# Shaping a nanobody against a DUF1636 protein

The target is a DUF1636 domain-containing protein from Alphaproteobacteria.

Target sequence: MSLYLQICQSCLPVEDKTLPDDAAFMNLQAALQTAGFEARIVSAPCLGVCSAPTSLTLQSEKRASYIFKDIDLKRDQADIIATCRLYLDSDNGWIEDARECGRLRHLLHAKIPAI

Starting nanobody, numbered sequentially along the chain: DVQLVESGGGLVQAGGSLRVSCAASGRDFDDYDYGWFRQAPGKEREFVAAIVYDYDDTYYADSVKGRFTISRDSAKNTVYLQMNSLKPEDTAVYYCAAMPLDKHIRPYIESGYDYWGQGTQVTVSS

Folding the sequences together gives this model.
């Protein structure tokens, strides 16, 4: 089961060139590994959610797709992991009860049903 | 279910302050997000502020940022909206609302709130 997380920070102001979330990426990847997820984190191009960086997607084959905005990779690590667990445990990736998502309960930009 | 009753509205001069309260009755006060909305005559109801279960994070409409503060007191089952530097444009009926925690939605979106109070009138004179 392959979980894809795409993370986009390209909508930050151009002068904000000290934007190295390498440590945040590595910490999230390590935390997902420790939690036992077969997950792939990808730095994504602009997703068109320019008013609220950082953007994060959750995607998996034959599951719903989620777009979140206003993500803080340092603050939200635990809530991202909890949301990933709930996503994978939900029928077709469709989260019916978001209580365990923490801050991500309120960071949803869009969700798209599975095909 | 939760029942909500607002109080503390009234007449205040521009530049003044007022605190409105929302008493929640029933059970499980801590199991909801709470929001304040307002409706001026002839206008649609609009979001003002929210305090959410998750980390007690707060959200404000741009028109009230820096002037209004939402808070809650679990011991009294009460949500507050402290309104400072009031303007005539703040004149409206103020409604308290509660959102169940199973919702996956932004706290400024009205359709996420299942429970509503009757409203309290705030009038700001110039």
């Amino acid at each position: 089961m392959s979980l894809y997380l795409q993370i986009c920070q390209s909508c930050l102001p151009v002068e904000d060139k000290t934007l190295p979330d390498d440590a945040a990426f590595m910490n999230l990847q390590a935390a997902l590994q420790t939690a036992g997820f077969e997950a792939r984190i990808v730095s994504a191009p602009c997703l068109g959610v320019c008013s609220a960086p950082t953007s994060l997607t959750l995607q998996s084959e034959k599951r719903a797709s989620y777009i979140f905005k206003d993500i803080d990779l340092k603050r939200d690590q635990a809530d991202i992991i909890a949301t990933c667990r709930l996503y994978l445990d939900s029928d077709n990736g469709w989260i019916e009860d978001a209580r365990e998502c923490g801050r991500l309960r309120h960071l949803l930009h869009a969700k798209i049903p599975a095909i | 279910d939760v029942q909500l009753v607002e109080s503390g509205g009234g007449l205040v001069q521009a530049g003044g302050s007022l605190r409105v309260s929302c008493a929640a009755s029933g059970r499980d006060f801590d199991d909801y997000d709470y929001g304040w909305f307002r409706q001026a005559p002839g206008k649609e109801r609009e979001f003002v502020a929210a305090i959410v279960y998750d980390y007690d994070d707060t959200y404000y409409a741009d028109s009230v940022k820096g002037r209004f503060t939402i808070s809650r007191d679990s011991a009294k089952n009460t949500v507050y909206l402290q309104m400072n530097s009031l303007k005539p444009e703040d004149t409206a009926v103020y409604y308290c609302a509660a959102m169940p925690l199973d919702k996956h939605i932004r706290p400024y979106i009205e359709s996420g709130y299942d429970y509503w109070g009757q409203g309290t009138q705030v009038t700001v004179s110039s």

All structures and effects described here are computed predictions, not measurements.

## Binder position 106 and the surrounding loops

The first variant combines D57N in CDR2 with R106Y in CDR3. Binder D57 forms salt bridges with target R75 and R103. Binder R106 pairs with target D70, hydrogen-bonds to the L107 backbone, and lies against L107 and the like-charged K69. The substitutions are predicted to impair binding severely. No reliable bound arrangement emerges, and although both remove charge pairs, neither can be singled out. The starting design remains the baseline.

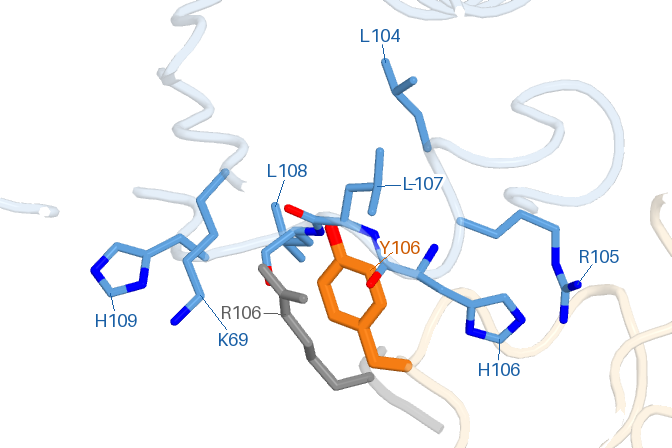
R106Y is overlaid on the earlier pose near target K69, L107 and L108, with the old side chain gray, the new one orange and target residues blue. In every panel, a dashed line is a polar contact in that particular model; the text follows the consensus of the predictions, so the two can differ.

The next variant carries Y59H, L101P and R106Q. Binder Y59 grazes target H106, binder L101 rests against target R99 and R105 with a backbone hydrogen bond to the latter, and binder R106 pairs with target D70. On this prediction, the substitutions would make binding much weaker. The binder cannot be placed with confidence. Proline may distort the CDR3 backbone, but its effect is not isolated.

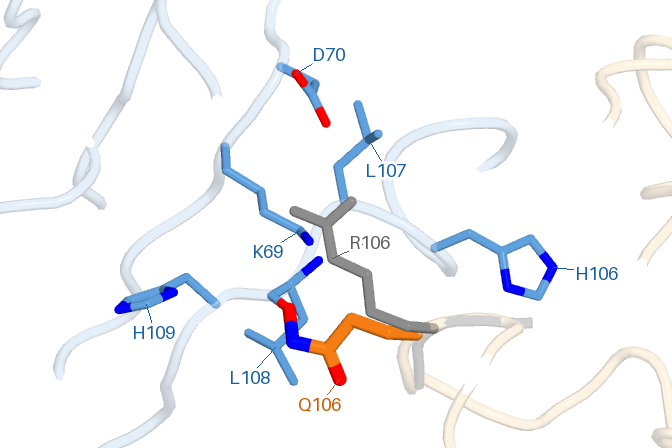
R106Q is shown with target K69, D70 and L107.

L101F and R106M alter the binder leucine beside target R99 and R105 and the binder arginine beside target K69, D70 and L107. The pair is predicted to be strongly unfavorable for binding. With no dependable pose, the contacts offer no explanation, though a rigid phenyl ring may fit poorly where leucine sat.

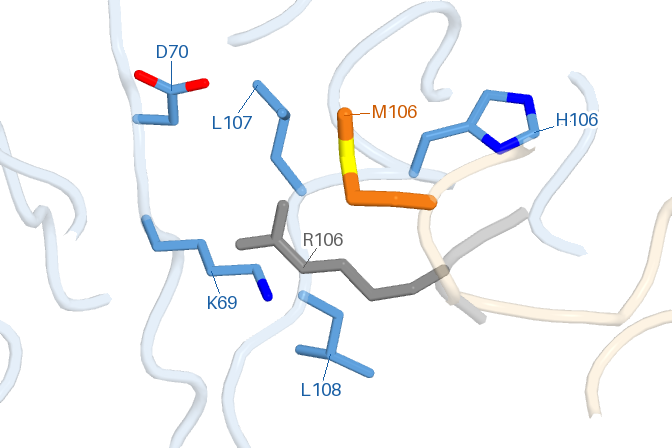
R106M appears beside target K69, D70 and L107.

D33T, D102Y and R106K come together. Binder D33, in CDR1, forms a salt bridge with target R105 and a hydrogen bond to target H106. Binder D102 lies against target D97 and bonds backbone to backbone with target A98, while binder R106 pairs with target D70. Given these substitutions, the model would expect greatly diminished binding. The placement is again uncertain, so keeping a positive charge at position 106 does not suffice in this combination.

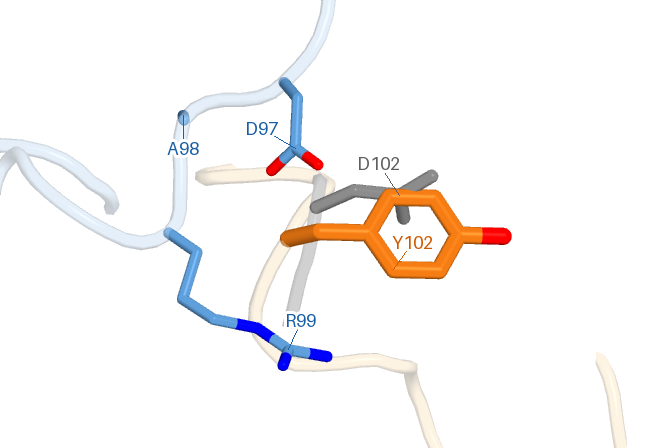
D102Y is overlaid on the earlier pose beside target D97, A98 and R99.

## CDR3 and the pocket by target F68

H104L is paired with R106L. Binder H104 sits among target Y66, F68, A98, R105 and L108 and hydrogen-bonds to the backbone of target L104; binder R106 contacts target K69, D70 and L107. Benchmarked against the baseline, this variant ranks higher for predicted binding, and both substitutions are carried forward.

The new binder L104 touches target Y66, A98, R105 and L108, and binder L106 also meets target L108. Binder M99 gains contact with target H106, and the backbone of binder K103 bonds to target R105. Leucine may suit this largely nonpolar pocket, and removing arginine may ease repulsion from target K69, but the contributions cannot be separated. The salt bridge to target D70 appears dispensable.

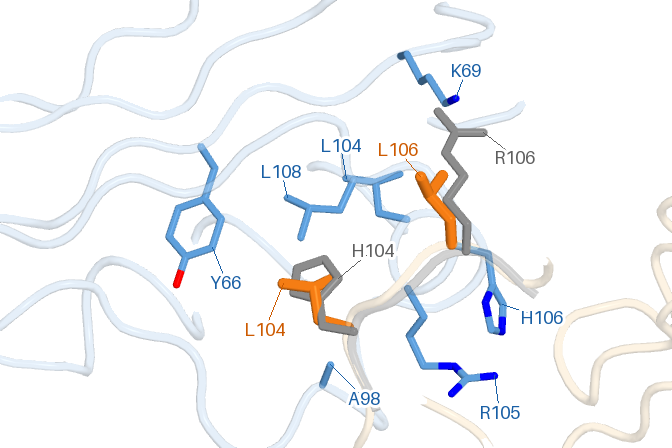
H104L and R106L are shown with target Y66, K69, A98, R105 and L108.

V52T, L104W and I105E follow. Binder V52 leans on target H106, binder L104 occupies the pocket, and binder I105 uses its backbone to hydrogen-bond with target R105 and H106. The combination is predicted to improve binding, and it becomes the baseline.

Binder T52 and E105 keep their predecessors' contacts. Binder W104 reaches target F68, I95, A98, C101, L104, R105 and L108 and hydrogen-bonds to the I95 backbone. The indole offers a broad nonpolar face and an NH donor, a plausible source of the gain, though this variant alone cannot establish that. The gain comes even though binder M99 leaves target H106, binder L101 and K103 lose backbone bonds to target R105, and binder D102 nears the like charge of target D97.

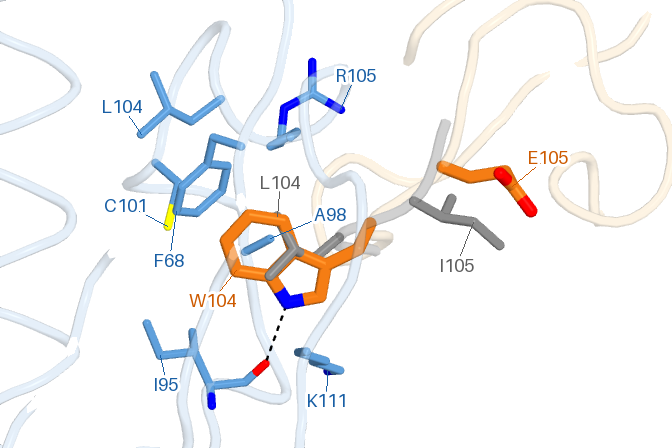
L104W and I105E appear with target F68, I95, A98, C101, R105 and K111.

W104L alone returns leucine to the pocket, where the tryptophan stretches from target F68 to I95 and C101. On this prediction, the substitution would make binding weaker. Leucine regains target Y66 but loses target F68, I95, C101 and L104, along with the hydrogen bond. New backbone bonds from binder P100, L101 and K103 to target R105 apparently do not compensate. This comparison isolates a benefit of tryptophan, most likely its fuller occupation of the pocket, and W104 stays.

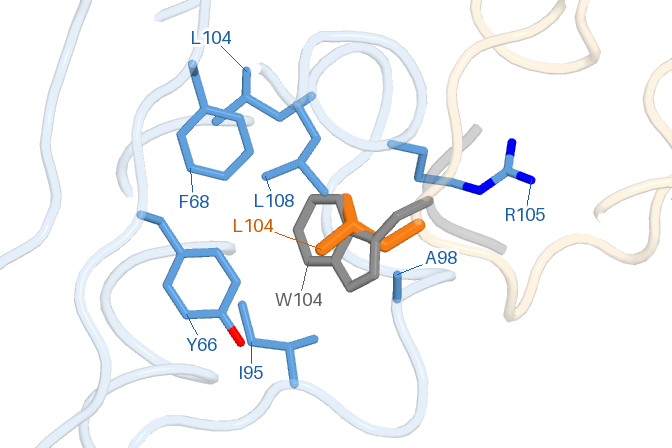
W104L is shown among target Y66, F68, I95, A98 and L108.

## Around target R105 and H106

D33S replaces the binder aspartate that pairs with target R105 and hydrogen-bonds to target H106. It is computed to be about neutral for binding. Serine keeps the hydrogen bond and loses the salt bridge. Meanwhile binder D57 pairs with target R103, the binder L101 backbone bonds to target R105, and binder L106 meets target K69. These gains may offset the loss, or the bridge may contribute little. The baseline keeps D33.

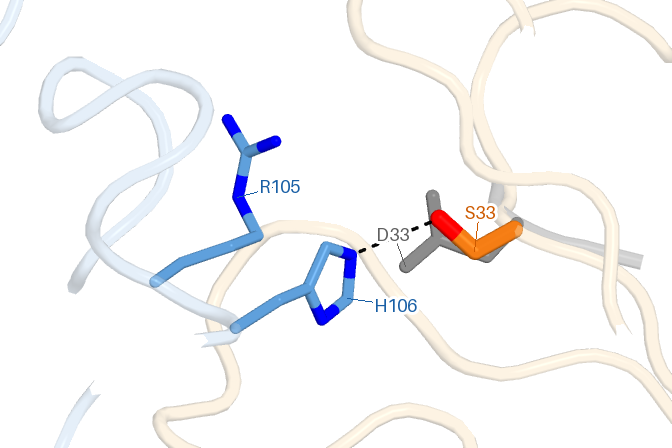
D33S is shown beside target R105 and H106.

K103V, W104L and E105Y change consecutive CDR3 residues. Binder K103 only brushes target A98 and R105, W104 fills the pocket, and the E105 backbone bonds to target R105 and H106. Given this set, the model would expect sharply reduced binding. No trustworthy pose results. Losing tryptophan probably contributes, but the drop exceeds that of W104L alone, suggesting an added cost from its neighbors.

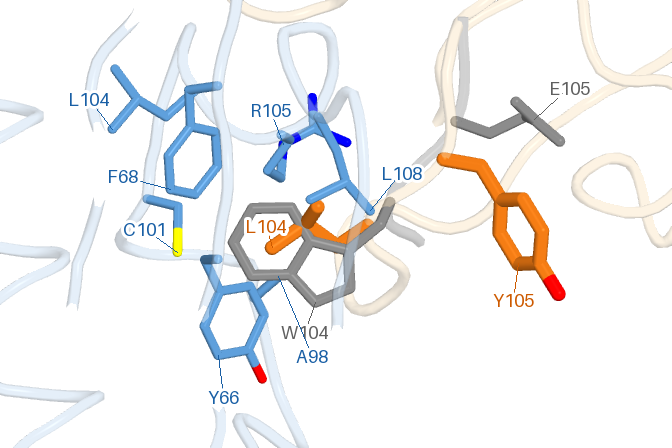
W104L and E105Y appear with target Y66, F68, A98, R105 and L108.

L106S changes a binder leucine that, in the current baseline, only skims target K69 and H106. Set against that baseline, the variant ranks higher for predicted binding, and serine is carried forward. Binder S106 has only marginal contact with target H106, and binder Y55 loses its packing against target R103, so the contacts do not explain the gain. A small polar residue may simply be easier to accommodate where leucine finds little to cover.

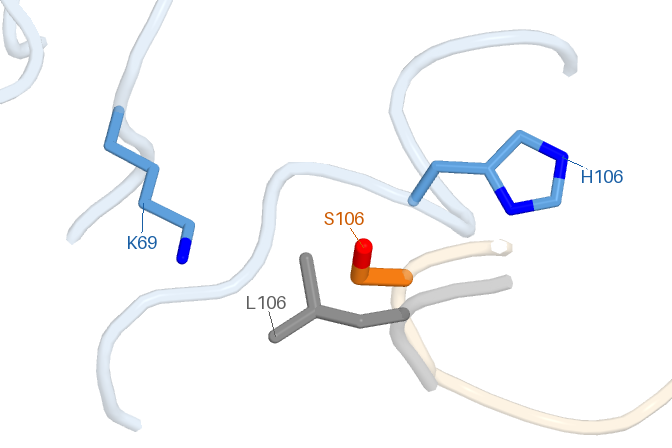
L106S is shown near target K69 and H106.

## The CDR2 edge

D54E lengthens the binder acid that rests on target G102 and pairs with target R105. It is expected to make little difference to binding. Glutamate preserves both contacts and adds a hydrogen bond to target H106, whose value may be canceled by the cost of ordering a more flexible side chain. D54 stays in the baseline.

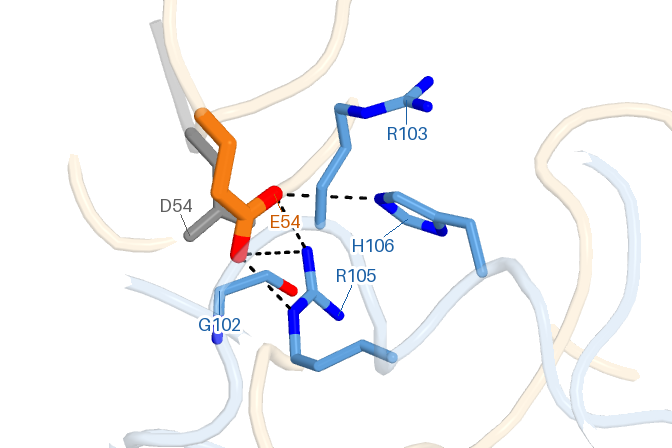
D54E appears with target G102, R103, R105 and H106.

Y55S replaces the binder tyrosine that lies against target D79 and hydrogen-bonds to it. On this prediction, binding would be far weaker. Serine finds no stable partner, and the loss spreads: binder T52 leaves target H106, and binder D54 leaves target G102 and R105. CDR3 gains backbone bonds to target R105 and contact with target Y66, without making up the difference. The long aromatic side chain seems to hold this edge of CDR2 against the target.

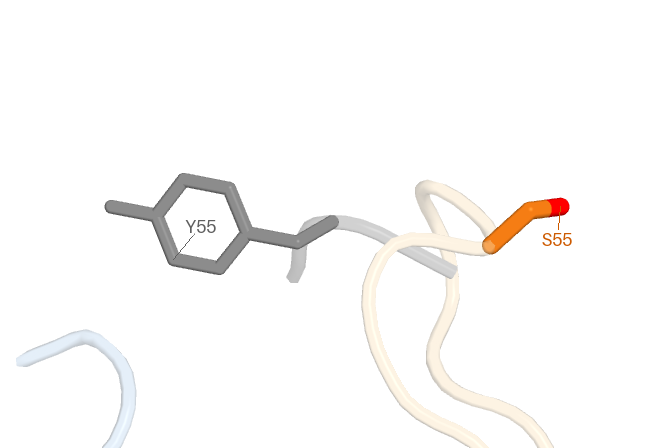
Y55S is shown with the old binder laid onto the new pose.

## CDR3 and its flanking contacts

D33S, L101W and S106R are combined. Binder D33 pairs with target R105, binder L101 lies against that arginine and shares a backbone hydrogen bond with target R99, and binder S106 scarcely reaches target H106. The set is predicted to be highly unfavorable for binding, and it yields no well-defined complex. Because D33S was neutral in an earlier baseline, the bulky tryptophan or the restored arginine is the likelier cause, though neither is tested alone.

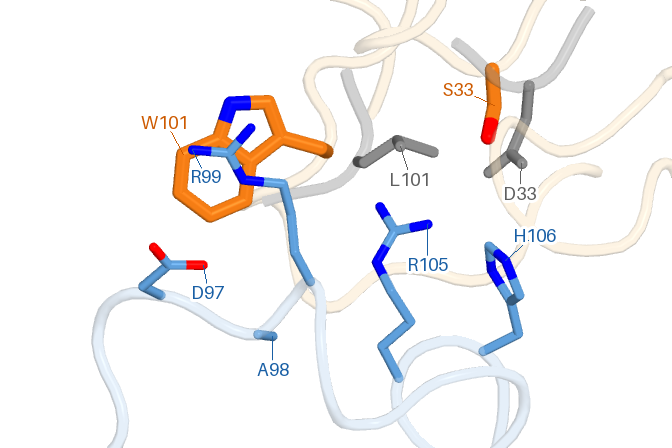
L101W and D33S are shown with target D97, R99, R105 and H106.

K103Q and W104Y alter the binder lysine that brushes target A98 and R105 and the tryptophan in the pocket. Given both, the model would expect much poorer binding. Glutamine remains as peripheral as lysine. Tyrosine keeps a hydrogen bond to the target I95 backbone and touches target A98, R105 and L108, but loses packing with target F68, I95, C101 and L104. An aromatic donor alone therefore seems insufficient, although the lost lysine charge may also matter.

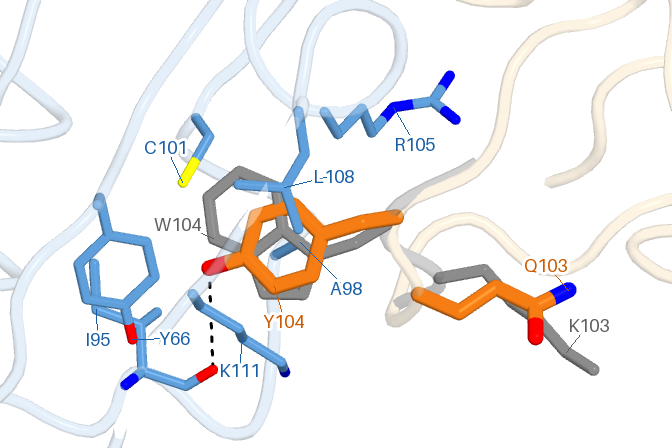
W104Y and K103Q appear among target Y66, I95, A98, R105 and L108.

S106H puts an imidazole in place of the binder serine at the fringe of target H106. Compared with the baseline, it ranks about equally for predicted binding. The new histidine likewise makes only glancing contact, while binder Y55 regains packing against target R103. Two polar residues of different sizes thus perform alike, consistent with a position that supplies little direct contact. Serine is retained.

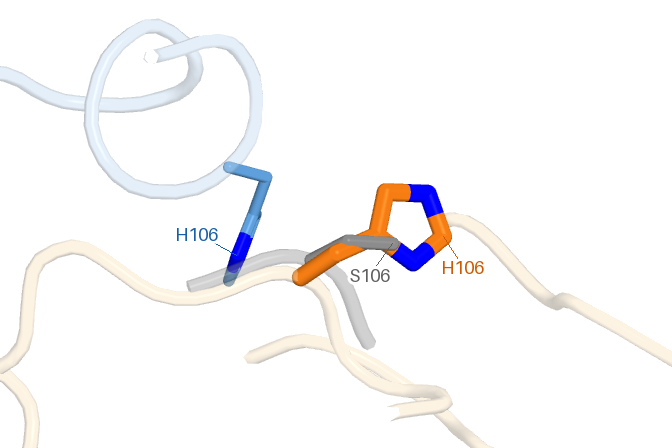
Binder S106H is shown next to target H106.

D33V, Y59R and K103R span the three CDRs. Binder D33 pairs with target R105, Y59 lightly touches target R103, and binder K103 grazes target A98 and R105. Together the substitutions are predicted to impair binding greatly. The binder's position is unresolved. Removing an acid and adding a positive charge near an arginine-rich surface could cause repulsion, but that is an inference from chemistry alone.

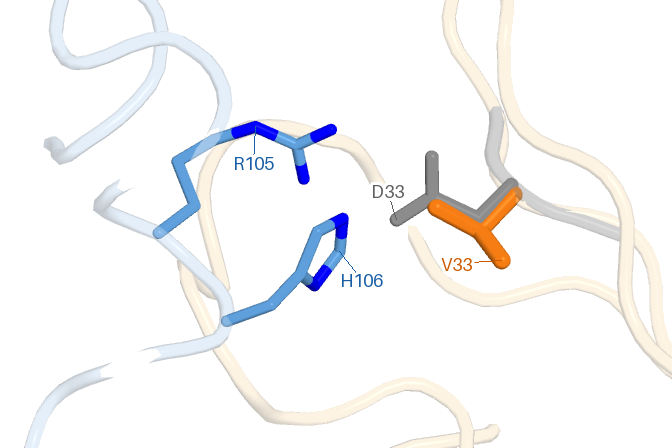
D33V is overlaid on the earlier pose beside target R105 and H106.

K103V and W104L are paired, this time with binder E105 left in place. They replace the lysine bordering target A98 and R105 and the tryptophan bonded to the target I95 backbone. On this prediction, the pair would weaken binding substantially. Valine stays peripheral, and leucine again meets target Y66 while missing target F68, I95, C101 and L104. Added contacts from binder D33, Y55 and P100 do not rescue it. An underfilled pocket is the likely problem, perhaps compounded by the loss of lysine.

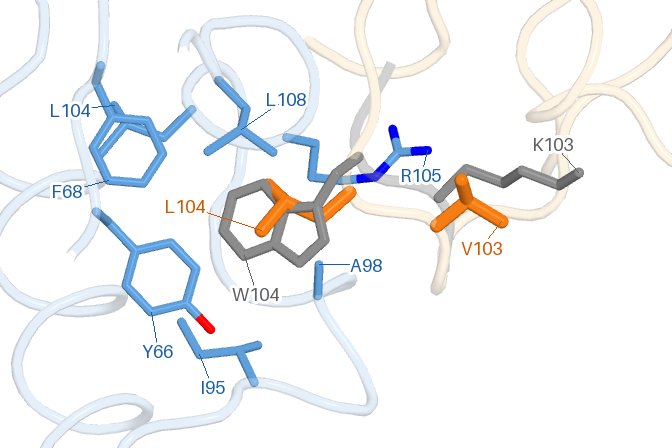
W104L and K103V are shown with target Y66, F68, I95, A98 and R105.

## CDR2 and target R75, D79 and R103

Y55R, D57W and Y59W all fall in CDR2. Binder Y55 bonds to target D79, D57 pairs with target R75, and Y59 just reaches target R103. The combination is modelled as very unfavorable for binding. Binder W57 lies against target R75 and R103, and W59 against target H106, but binder R55 finds no lasting contact, even with the acidic target D79. Binder T52 and D54 lose their contacts, as they do with Y55S. That parallel suggests the missing tyrosine matters, though the lost salt bridge to target R75 may contribute.

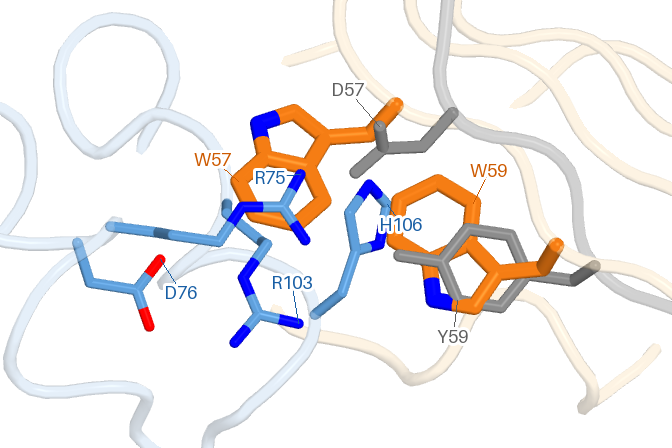
D57W and Y59W appear with target R75, D76, R103 and H106.

## The whole interface

The best design carries V52T, H104W, I105E and R106S relative to the start. Its predicted binding is far better, and its interface is modelled with confidence.

Final sequence: DVQLVESGGGLVQAGGSLRVSCAASGRDFDDYDYGWFRQAPGKEREFVAAITYDYDDTYYADSVKGRFTISRDSAKNTVYLQMNSLKPEDTAVYYCAAMPLDKWESPYIESGYDYWGQGTQVTVSS

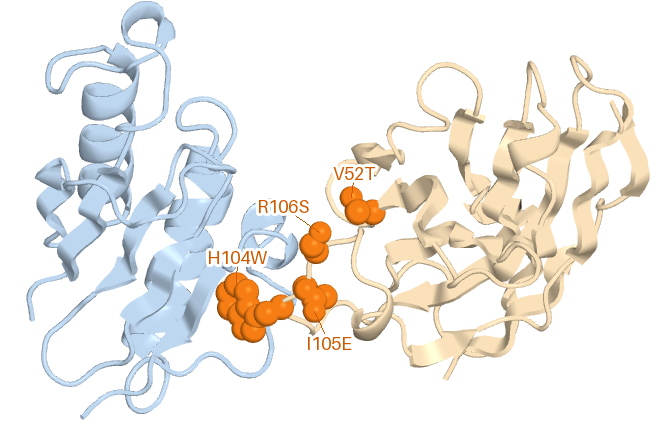
The final complex shows the target in pale blue and the binder in pale orange, with side chains that differ from the start as orange spheres.

The predictions favor two aromatic anchors on the binder. Tryptophan at 104 fills the pocket lined by target F68, I95, A98, C101, L104, R105 and L108 and donates a hydrogen bond to the target backbone. Tyrosine at 55 engages target D79 and appears to support the neighboring CDR2 contacts.

Around these anchors, the favored design sets acids against the target's arginines: binder D33 and D54 face target R105, and binder D57 faces target R75. Position 54 accepts either acid, and position 33 tolerates serine as a single substitution. Binder L101, D102 and E105 attach CDR3 through backbone hydrogen bonds, while T52 and P107 rest against target H106. At binder position 106, serine is preferred to leucine, and histidine does about as well as serine.

The predictions disfavor shrinking either anchor. They also count against proline or large aromatics at binder position 101 and extra positive charge in CDR2, although those warnings rest only on variants with several substitutions.